The target was a carrier domain-containing protein from Novosphingobium.

Target sequence: MDNAVSSPDLALREVLDAVLALGTARLAALGTDSPLFGAIPELDSMAIATLFGAIEERFDLFLDDDAISAETLETYGTLLDFVRAQCGC

Starting antibody Fv, numbered sequentially along each chain: VH: QITLKESGPTLVKPTQTLTLTCTFSGFSLYPSFIELSWIRQPPGKALEWLASILVFNFSYNNPSLKSRLTVTKDTSKNQVVLTMTNMDPVDTATYYCARTELNEELRNAIEIWGQGTLVTVSS VL: DIQMTQSPSSLSTSVGDRVTITCRASQDISDYLAWYQQKPGKAPKLLIYAASSLQSGVASRFSGSGSGTDFTFTISSLQPEDVATYFCQQSFGLSPTFGQGTKLEIK

The predicted pose of the binder on its target:
């Protein structure tokens, strides 16, 4: 995680906080292996749909219909990797 | 008018893989706040949620059946496909495709159901 | 996993009578509770969402109330066409769960 420029990491944390309202402590505690789907009660179906829309808006992306897999939301790290791959950042 | 229709085999032998297709019309899964779910009802028993799929092909399964279920979609055909492996007579049920509009006003209630298709698993 | 306990399992009553069905959730689900009607051989039909909100096109004799863990569904004056099985469903979590149903019959 710490091997990359932190701009996508910070931006993604801002998006997560806007969608989930986790608060500063919980948000800062998210690391590469922190589980997301099924582990964060706030992350329900509506939140998942909102999250990907917010990612599109924040990172200026047009995600393909099949862009996301079951693994994308497994951990914060897998989500961050997905974002980096999509935006080339 | 929004419609959902389930199709596939009505009789399956034990150990075989079931493939069911939900064909929908009157709405789009991309881009939208729509969730499609597969839900089954064994004769005389409660409904059981199997799996759901939403925007960008994100899907998730009932944990008790997780390894047996795969849900995929074909947006060009307005179809969602359920695959369920290693069928057993206890899996005999009516299988429904169902639609949820994701919004806070509805509290994510399932608003539209297909007619259902009875799948019997026997030798 | 959120269990939904519904009662009674069956009910036989007369046209014009008031019908009351209850559901209890194993944990607080706020008002994330829906009620469905299912006639034999047919798909469920949504009647009530958000515990108490009447779905469009549904007769006003149907109503719901409750929040948290205890919920009630009411038919104010039973009609012949209301013969069906009724069930609740929680939509609080990612894994929706359903009550076992109440089979409603007319004497």
């Amino acid at each position: 995680m710490d091997n990359a420029v932190s701009s996508p990491d910070l931006a993604l944390r801002e998006v997560l906080d806007a969608v989930l309202a986790l608060g500063t402590a919980r948000l800062a505690a998210l690391g590469t292996d922190s589980p997301l789907f099924g582990a964060i009660p706030e992350l329900d179906s509506m939140a998942i749909a909102t999250l990907f829309g917010a990612i599109e808006e924040r990172f200026d992306l047009f995600l393909d219909d099949d862009a996301i897999s079951a693994e994308t939301l497994e951990t914060y790290g897998t989500l961050l990797d997905f974002v980096r791959a999509q935006c080339g950042c | 008018q929004i419609t959902l229709k389930e199709s596939g085999p009505t009789l399956v032998k034990p150990t075989q893989t079931l493939t069911l297709t939900c064909t929908f019309s009157g709405f789009s899964l991309y881009p939208s706040f729509i969730e499609l779910s597969w839900i089954r009802q064994p004769p005389g028993k409660a409904l059981e949620w199997l799996a759901s799929i939403l925007v960008f092909n994100f899907s998730y399964n009932n944990p008790s059946l997780k390894s047996r279920l795969t849900v995929t979609k074909d947006t060009s055909k307005n179809q969602v496909v359920l695959t369920m492996t290693n069928m057993d007579p206890v899996d005999t049920a009516t299988y429904y495709c169902a639609r949820t509009e994701l919004n806070e006003e509805l509290r994510n209630a399932i608003e539209i159901w297909g007619q259902g298709t009875l799948v019997t698993v026997s030798s | 996993d959120i269990q939904m306990t519904q009662s009674p399992s069956s009910l036989s009553t007369s046209v014009g009578d008031r019908v009351t069905i209850t559901c209890r959730a194993s944990q607080d689900i706020s008002d994330y509770l829906a009620w469905y009607q299912q006639k034999p051989g047919k798909a469920p039909k949504l009647l009530i969402y958000a515990a108490s909100s009447l779905q469009s096109g549904v007769a006003s004799r149907f109503s719901g109330s409750g929040s948290g863990t205890d919920f009630t569904f009411t038919i104010s004056s039973l009609q012949p066409e209301d013969v069906a099985t009724y069930f609740c469903q929680q939509s609080f979590g990612l894994s929706p769960t359903f009550g076992q149903g109440t089979k409603l019959e007319i004497k």

All structures and binding outcomes described here were predicted by computer, and none was measured.

The first variant carried light-chain S95F, which seemed from the prediction to favor binding. Ser95, in CDR-L3, had made no stable contact with the target, whereas Phe95 packed against Phe37 in a target loop. Elsewhere, heavy-chain Leu54 gained contact with target Ala49, and heavy-chain Phe56 lost a backbone hydrogen bond to target Ile68. The likely benefit was that the new ring covered a nonpolar surface beyond the reach of serine. This variant became the parent sequence, the best design so far and the basis for further mutations.

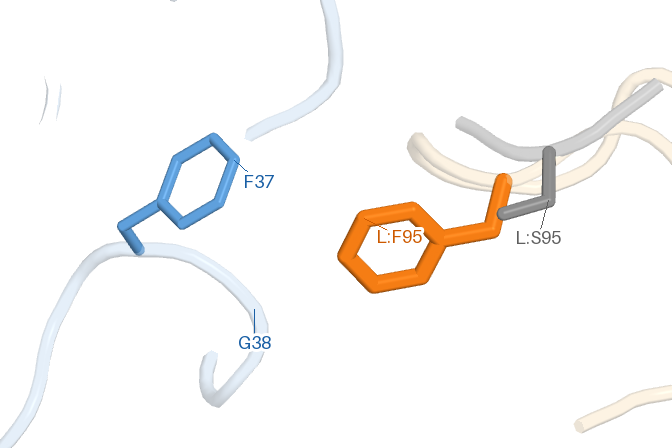
Light-chain S95F is shown with the old side chain in gray, the new one in orange, and target Phe37 and Gly38 in blue. Only one of the repeated predictions is pictured each time, with dashes for its possible hydrogen bonds; only those that persist from model to model count as bonds in the text.

When the parent sequence was given heavy-chain Y30F, it was predicted to bind about as strongly as before. Tyr30, in CDR-H1, had only grazed target Glu56, Phe62, Leu63 and Asp65, while Phe30 rested against Asp65. The hydroxyl group apparently contributed little, and the mutation was not kept.

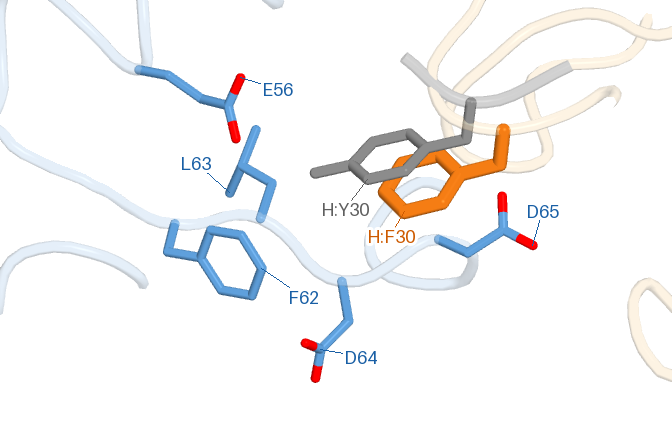
Heavy-chain Y30F is shown near target Glu56, Phe62, Leu63 and Asp65.

With heavy-chain F33L, the antibody was expected to hold the target much as before. Phe33 of CDR-H1 had lain across Met46, Ala49 and Thr50 of a target helix, and the smaller leucine retained only the contact with Ala49. An aliphatic side chain therefore seemed adequate here, but it offered no advantage, and Phe33 stayed.

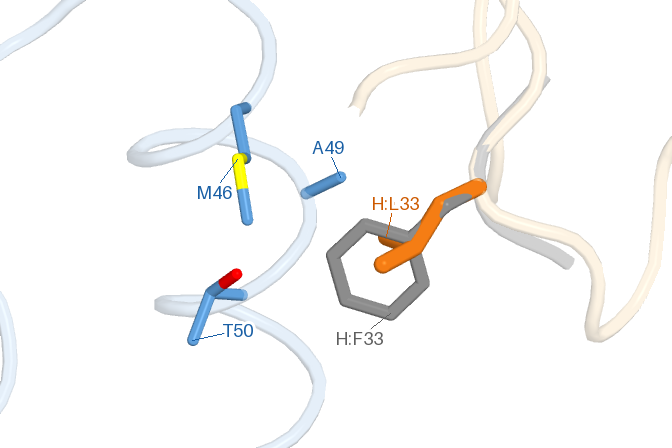
Heavy-chain F33L is shown beside target Met46, Ala49 and Thr50.

Light-chain F95Q, placed in the parent sequence, appeared in the model to be unfavorable to binding. Phe95 had packed against target Phe37, but glutamine, like the original serine, found no lasting partner. Since a longer polar side chain could not stand in for the ring, nonpolar packing was probably what mattered. Phe95 was retained.

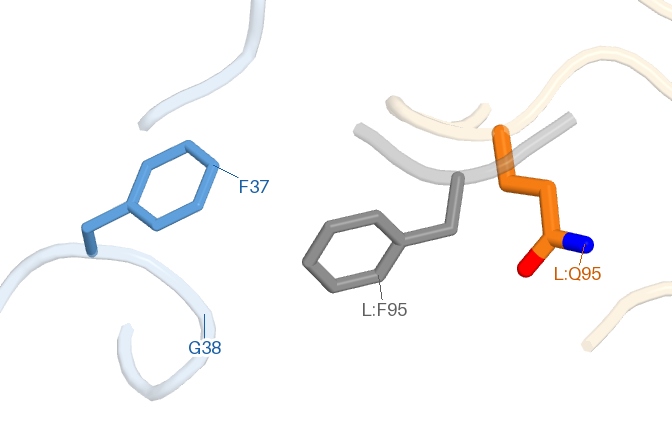
Light-chain F95Q is shown beside target Phe37 and Gly38.

When heavy-chain F58Q/Y60W/E104M was introduced, the antibody was predicted to bind far less strongly. In CDR-H2, Phe58 had contacted a hydrophobic cluster of target Phe37, Ile48, Ile68 and Leu73, while Tyr60 had touched target Phe37 and hydrogen-bonded to Ser45. Glu104 of CDR-H3 had lain against target Met46, near the like charge of Asp44. The variant could not be placed reliably on the target, so its contacts were unknown. Putting a polar amide into the hydrophobic cluster was a plausible cause, although F58Q was not tested alone. The variant was discarded.

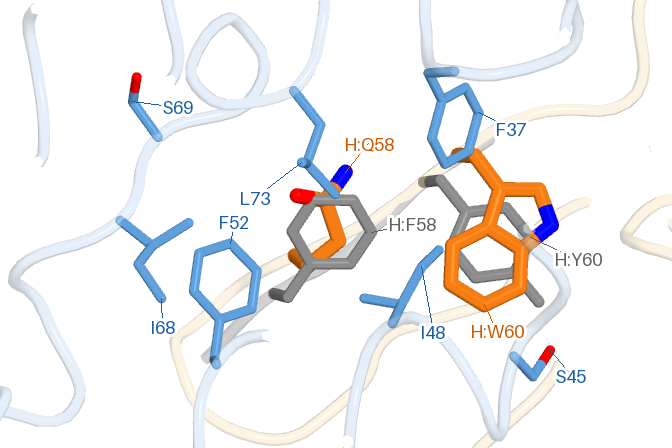
Heavy-chain F58Q/Y60W is shown with target Phe37, Ser45, Ile48, Ile68 and Leu73.

With heavy-chain N57P/Y60F/N103E, the modelled affinity fell sharply. Asn57 of CDR-H2 had formed a backbone-to-backbone hydrogen bond with target Asp65. Proline, which restricts the backbone and has no amide hydrogen, still touched Asp65 but lacked this bond. Phe60 kept its contact with target Phe37 without the hydrogen bond to Ser45, and residue 103 of CDR-H3 only brushed target Met46 in either form. Heavy-chain Leu54 also lost contact with target Ala49. A disturbed CDR-H2 loop may have accounted for the decline, and none of these mutations was kept.

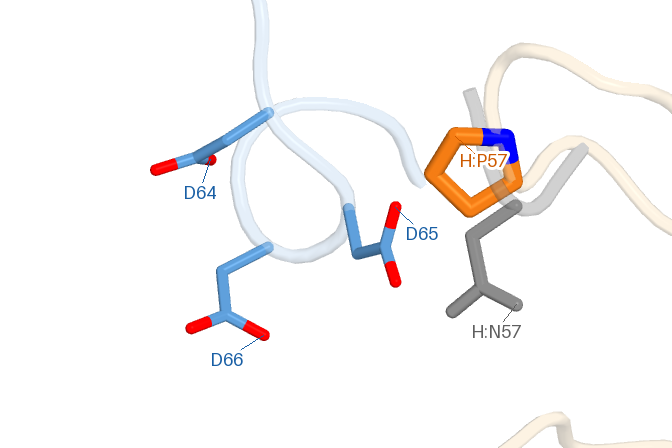
Heavy-chain N57P is shown alongside target Asp64, Asp65 and Asp66.

Heavy-chain Y30S/Y60L together with light-chain F95T seemed, by prediction, highly unfavorable to binding. Ser30 formed a hydrogen bond to target Asp65 in place of the glancing contacts of tyrosine. However, Leu60 touched target Phe37 without bonding to Ser45, and Thr95 gave up the contact with Phe37. Heavy-chain Leu54 shifted from target Ala49 toward Ser45. Removing two aromatic neighbors of Phe37 probably cost more than the new hydrogen bond returned, and the parent sequence stood.

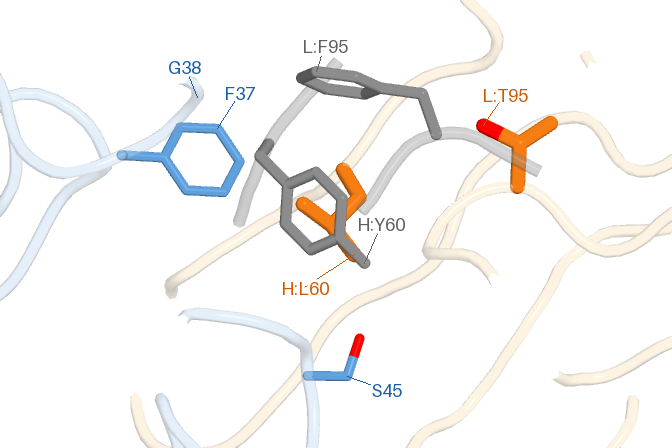
Heavy-chain Y60L and light-chain F95T are shown around target Phe37, Gly38 and Ser45.

Once altered by heavy-chain F56V/E104I, the antibody was expected to bind much more weakly. Phe56 of CDR-H2 had spanned target Phe52, Glu56, Leu63 and Ile68, whereas the short, branched valine reached only Phe52 and Ile68. Its heavy-chain neighbors Leu54 and Val55 both lost contact with target Ala49. Ile104 preserved the packing against target Met46 and removed a negative charge near Asp44, which made the loss of bulk at position 56 the likelier explanation. The pair was rejected.

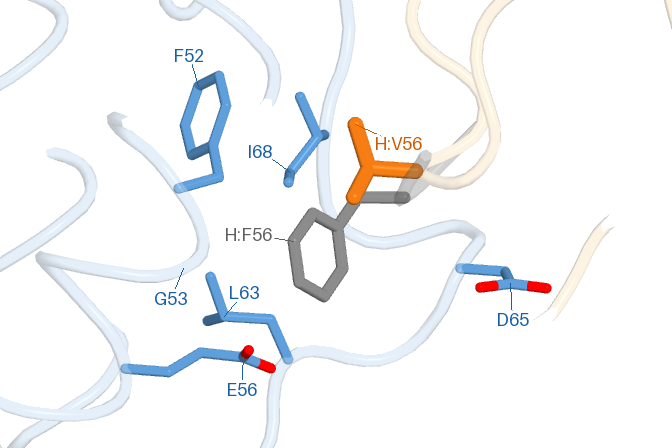
Heavy-chain F56V is shown among target Phe52, Glu56, Leu63 and Ile68.

With light-chain L94F, the model suggested a looser hold on the target. Leu94 of CDR-L3 had sat against target Phe37 and Asp44, but phenylalanine lay against Gly38, Ile40 and Pro41 instead. The adjacent light-chain Phe95 also lost its contact with Phe37, although heavy-chain Tyr30 gained one with target Asp65. The larger side chain apparently did not fit the space that leucine had occupied and drew the loop away from Phe37. Leu94 was kept.

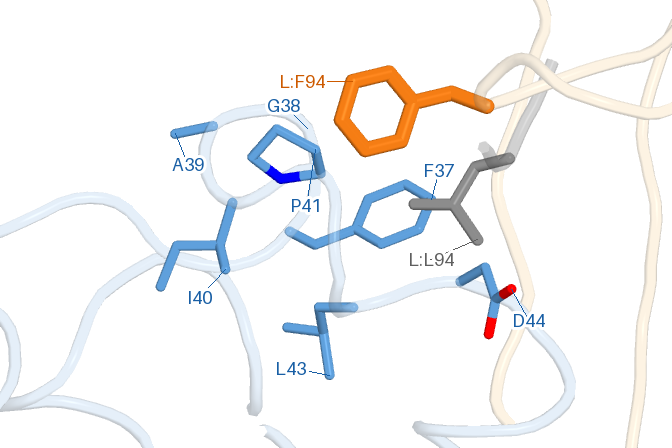
Light-chain L94F is shown with target Phe37, Gly38, Ile40, Pro41 and Asp44.

Heavy-chain F56Y/N108G appeared in the calculation to be favorable to binding. Tyr56 preserved the ring contacts with target Phe52, Glu56, Leu63 and Ile68 and added a hydrogen bond to Glu56, whose carboxylate is a good acceptor for a phenolic hydroxyl. In CDR-H3, Gly108 gave up the hydrogen bond that asparagine had made to target Asp44. The new bond from Tyr56 was a reasonable explanation, but an effect of glycine on loop conformation could not be excluded. Both mutations passed into the parent sequence.

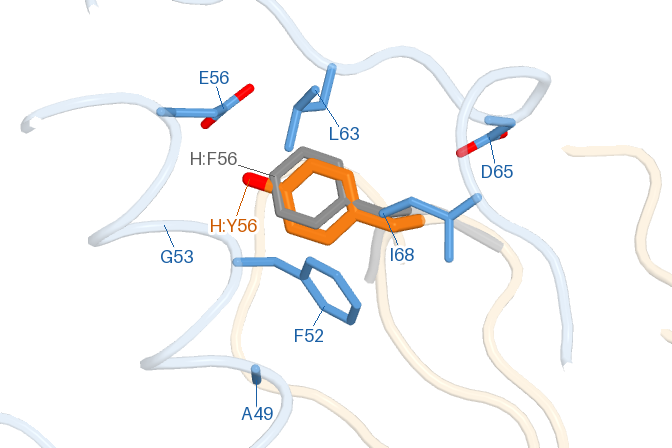
Heavy-chain F56Y is shown among target Phe52, Glu56, Leu63 and Ile68.

When heavy-chain F33Q/L54D/L102D was added, the antibody was predicted to bind far less tightly. All three original residues had faced the same target helix, with Phe33 on Ala49 and Thr50, Leu54 of CDR-H2 on Ile48 and Ala49, and Leu102 of CDR-H3 on Ser45 and Met46. No dependable structure of the new complex emerged. Burying carboxylates against a largely nonpolar surface carries a high desolvation cost, and the acidic target may also have repelled them. The mutations were dropped.

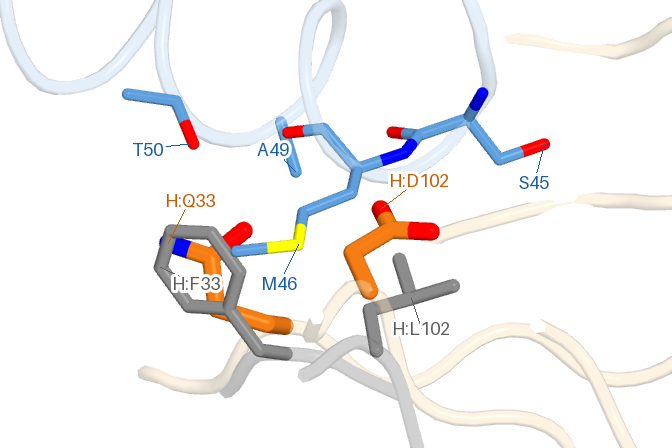
Heavy-chain F33Q/L102D, laid onto the pose of the parent sequence, is shown with target Ser45, Met46, Ala49 and Thr50.

With heavy-chain Y56I/E104L, the computed affinity declined. Ile56 kept only target Phe52 among the partners of tyrosine and could not hydrogen-bond to Glu56, while Leu104 merely skimmed target Met46, against which glutamate had packed. The rest of CDR-H2 seemed to slide, as heavy-chain Leu54 and Val55 left target Ala49, Asn57 met target Asp66, and Phe58 met target Ser69 and Ala70. These new contacts apparently did not make up for those lost, and the parent sequence was unchanged.

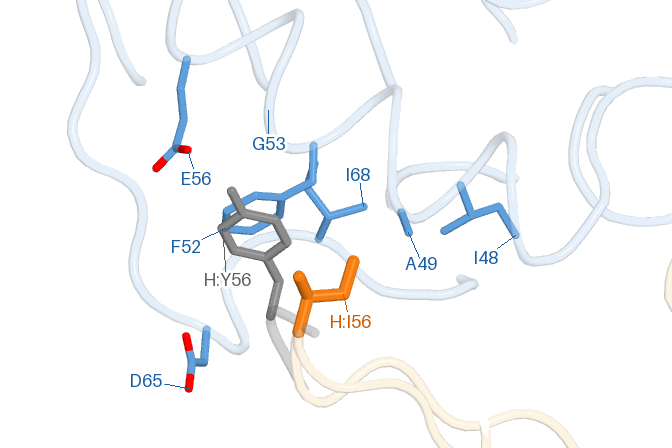
Heavy-chain Y56I is shown near target Ala49, Phe52, Glu56 and Ile68.

Placed in the parent sequence, heavy-chain F33I/Y56F/N57Y seemed very damaging to predicted binding. Ile33 lost the contacts of phenylalanine with target Ala49 and Thr50. Phe56 packed against target Phe52, Asp65 and Ile68 but no longer engaged Glu56 or Leu63, and the bulky Tyr57 touched target Asp66 as well as Asp65. Heavy-chain Leu54 moved from target Ala49 toward Ser45. Leucine at position 33 had kept the Ala49 contact and been tolerated, so side-chain shape may have mattered there, though the three effects could not be separated. The variant was set aside.

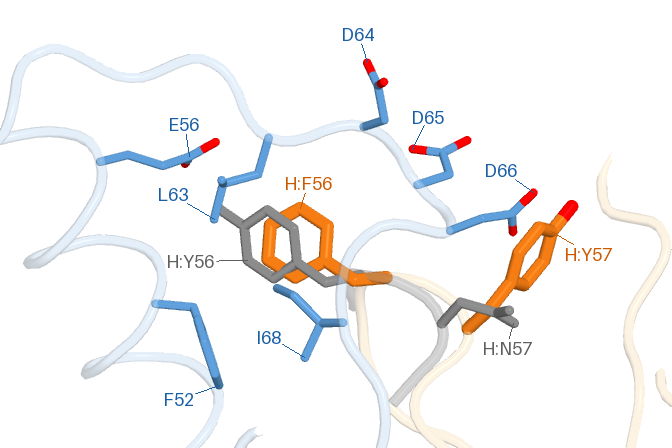
Heavy-chain Y56F/N57Y is shown with target Phe52, Glu56, Asp65, Asp66 and Ile68.

When it carried heavy-chain Y56Q/Y60W, the antibody was expected to bind about as strongly as the parent sequence. Gln56 retained only the contact with target Phe52, and Trp60 packed against target Phe37 without the hydrogen bond to Ser45. Heavy-chain Phe58 gained target Ser69 and Ala70, light-chain Phe92 gained target Pro41, and heavy-chain Val55 lost target Ala49. The contacts did not readily explain the even result. A benefit from tryptophan may have offset a loss at position 56, or glutamine may simply have been tolerated. The pair was not adopted.

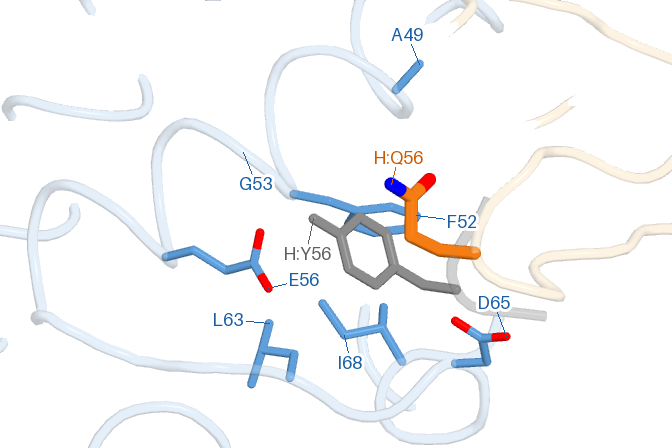
Heavy-chain Y56Q is shown among target Phe52, Glu56, Leu63 and Ile68.

With heavy-chain E35Q/L54I/Y60W, the model pointed to a firmer hold on the target. Gln35 of CDR-H1 kept the hydrogen bond that glutamate had made to target Ser45, and Ile54 packed against target Ile48 and Ala49 as leucine had. Trp60 again contacted target Phe37 without bonding to Ser45, while light-chain Leu94 gained target Ile48. Removing a negative charge beside an acidic target could have helped, as could the broader ring at position 60 or a better fit at position 54. All three mutations entered the parent sequence together.

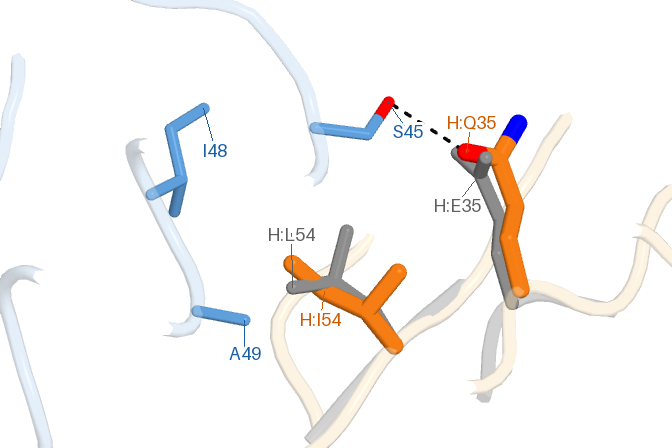
Heavy-chain E35Q/L54I is shown beside target Ser45, Ile48 and Ala49.

Heavy-chain Y56M/W60L/N103T appeared from the prediction to be strongly unfavorable to binding. Met56 reached target Phe52, Leu63, Asp65 and Ile68 but lost Glu56 and its hydrogen bond. Leu60 still touched target Phe37, and Thr103, like asparagine, scarcely met target Met46. Heavy-chain Asn57 gained a hydrogen bond to target Asp66, and Phe58 reached target Ser69 and Ala70. In exchange, heavy-chain Ile54 and light-chain Leu94 and Phe95 lost target Ala49, Ile48 and Phe37, respectively. Replacing both aromatic rings seemed to loosen the packing of both chains, and the variant was rejected.

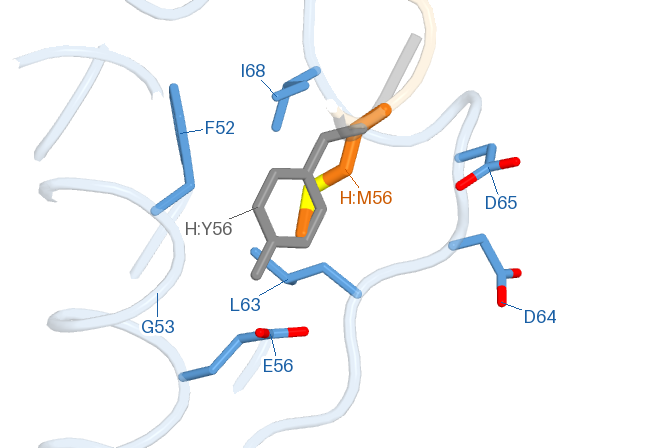
Heavy-chain Y56M is shown with target Phe52, Glu56, Leu63, Asp65 and Ile68.

When light-chain F92Y was introduced, the antibody was predicted to bind essentially as before. This CDR-L3 residue made only a glancing contact with target Pro41 in either form, so the added hydroxyl apparently had no partner on the target. Phe92 remained.

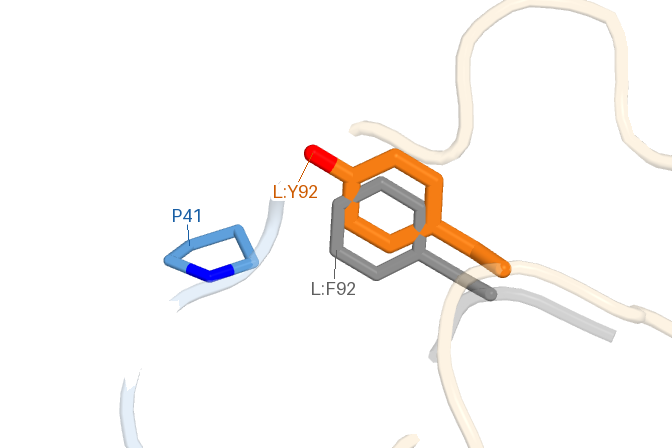
Light-chain F92Y is shown near target Pro41.

With heavy-chain W60Y/N103S, the antibody was expected to bind less tightly. Tyr60 stayed against target Phe37 and restored the hydrogen bond to Ser45, while residue 103 remained at the margin of target Met46. Because position 103 contributed so little contact, the result suggested that the broad indole of tryptophan was worth more than the hydrogen bond of tyrosine, although an effect of N103S could not be ruled out. The parent sequence was retained.

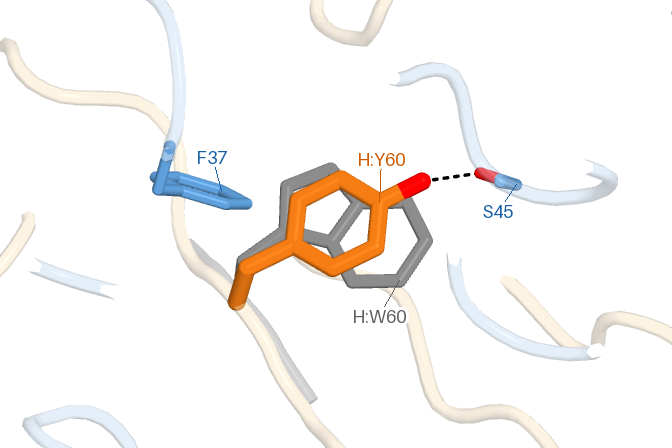
Heavy-chain W60Y is shown beside target Phe37 and Ser45.

The best design overall combined heavy-chain E35Q/L54I/F56Y/Y60W/N108G with light-chain S95F. It was predicted to bind far better than the starting antibody, and its interface was modelled with confidence.

Final sequence: VH: QITLKESGPTLVKPTQTLTLTCTFSGFSLYPSFIQLSWIRQPPGKALEWLASIIVYNFSWNNPSLKSRLTVTKDTSKNQVVLTMTNMDPVDTATYYCARTELNEELRGAIEIWGQGTLVTVSS VL: DIQMTQSPSSLSTSVGDRVTITCRASQDISDYLAWYQQKPGKAPKLLIYAASSLQSGVASRFSGSGSGTDFTFTISSLQPEDVATYFCQQSFGLFPTFGQGTKLEIK

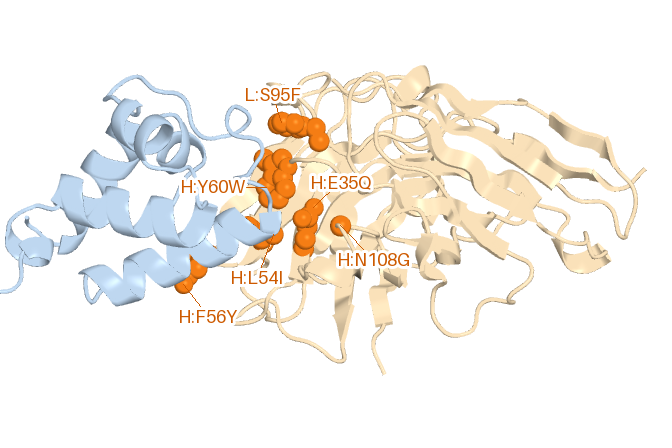
The whole final complex is shown with the target in pale blue, the antibody in pale orange, and the side chains that differ from the start as orange spheres.

Taken together, the predictions favored a binder that covered the nonpolar face of the target with well-fitted hydrophobic side chains, chiefly from CDR-H2 and CDR-L3. Target Phe37 was best surrounded by aromatic residues, namely heavy-chain Phe58 and Trp60 and light-chain Phe95, with leucine preferred to phenylalanine at light-chain position 94. Phe58 also reached target Ile48, Phe52, Ile68 and Leu73. At heavy-chain position 56, the favored design had tyrosine, which combined nonpolar packing with a hydrogen bond to target Glu56. Heavy-chain Phe33, Ile54, Val55 and Leu102 covered the target helix from Ser45 to Thr50, with leucine tolerated at position 33. Polar support came from heavy-chain Gln35, bonded to target Ser45, and from heavy-chain framework Lys73, which formed a salt bridge with target Asp65 and was never varied.

The predictions disfavored polar residues at light-chain position 95. They also disfavored heavy chains with aliphatic residues at position 56 or 60, proline or tyrosine at 57, or polar and acidic replacements at 33, 54, 58 and 102, although these lessons rested on combined mutations. In general, an extra hydrogen bond or peripheral contact did not rescue predicted binding once the central hydrophobic packing had been weakened.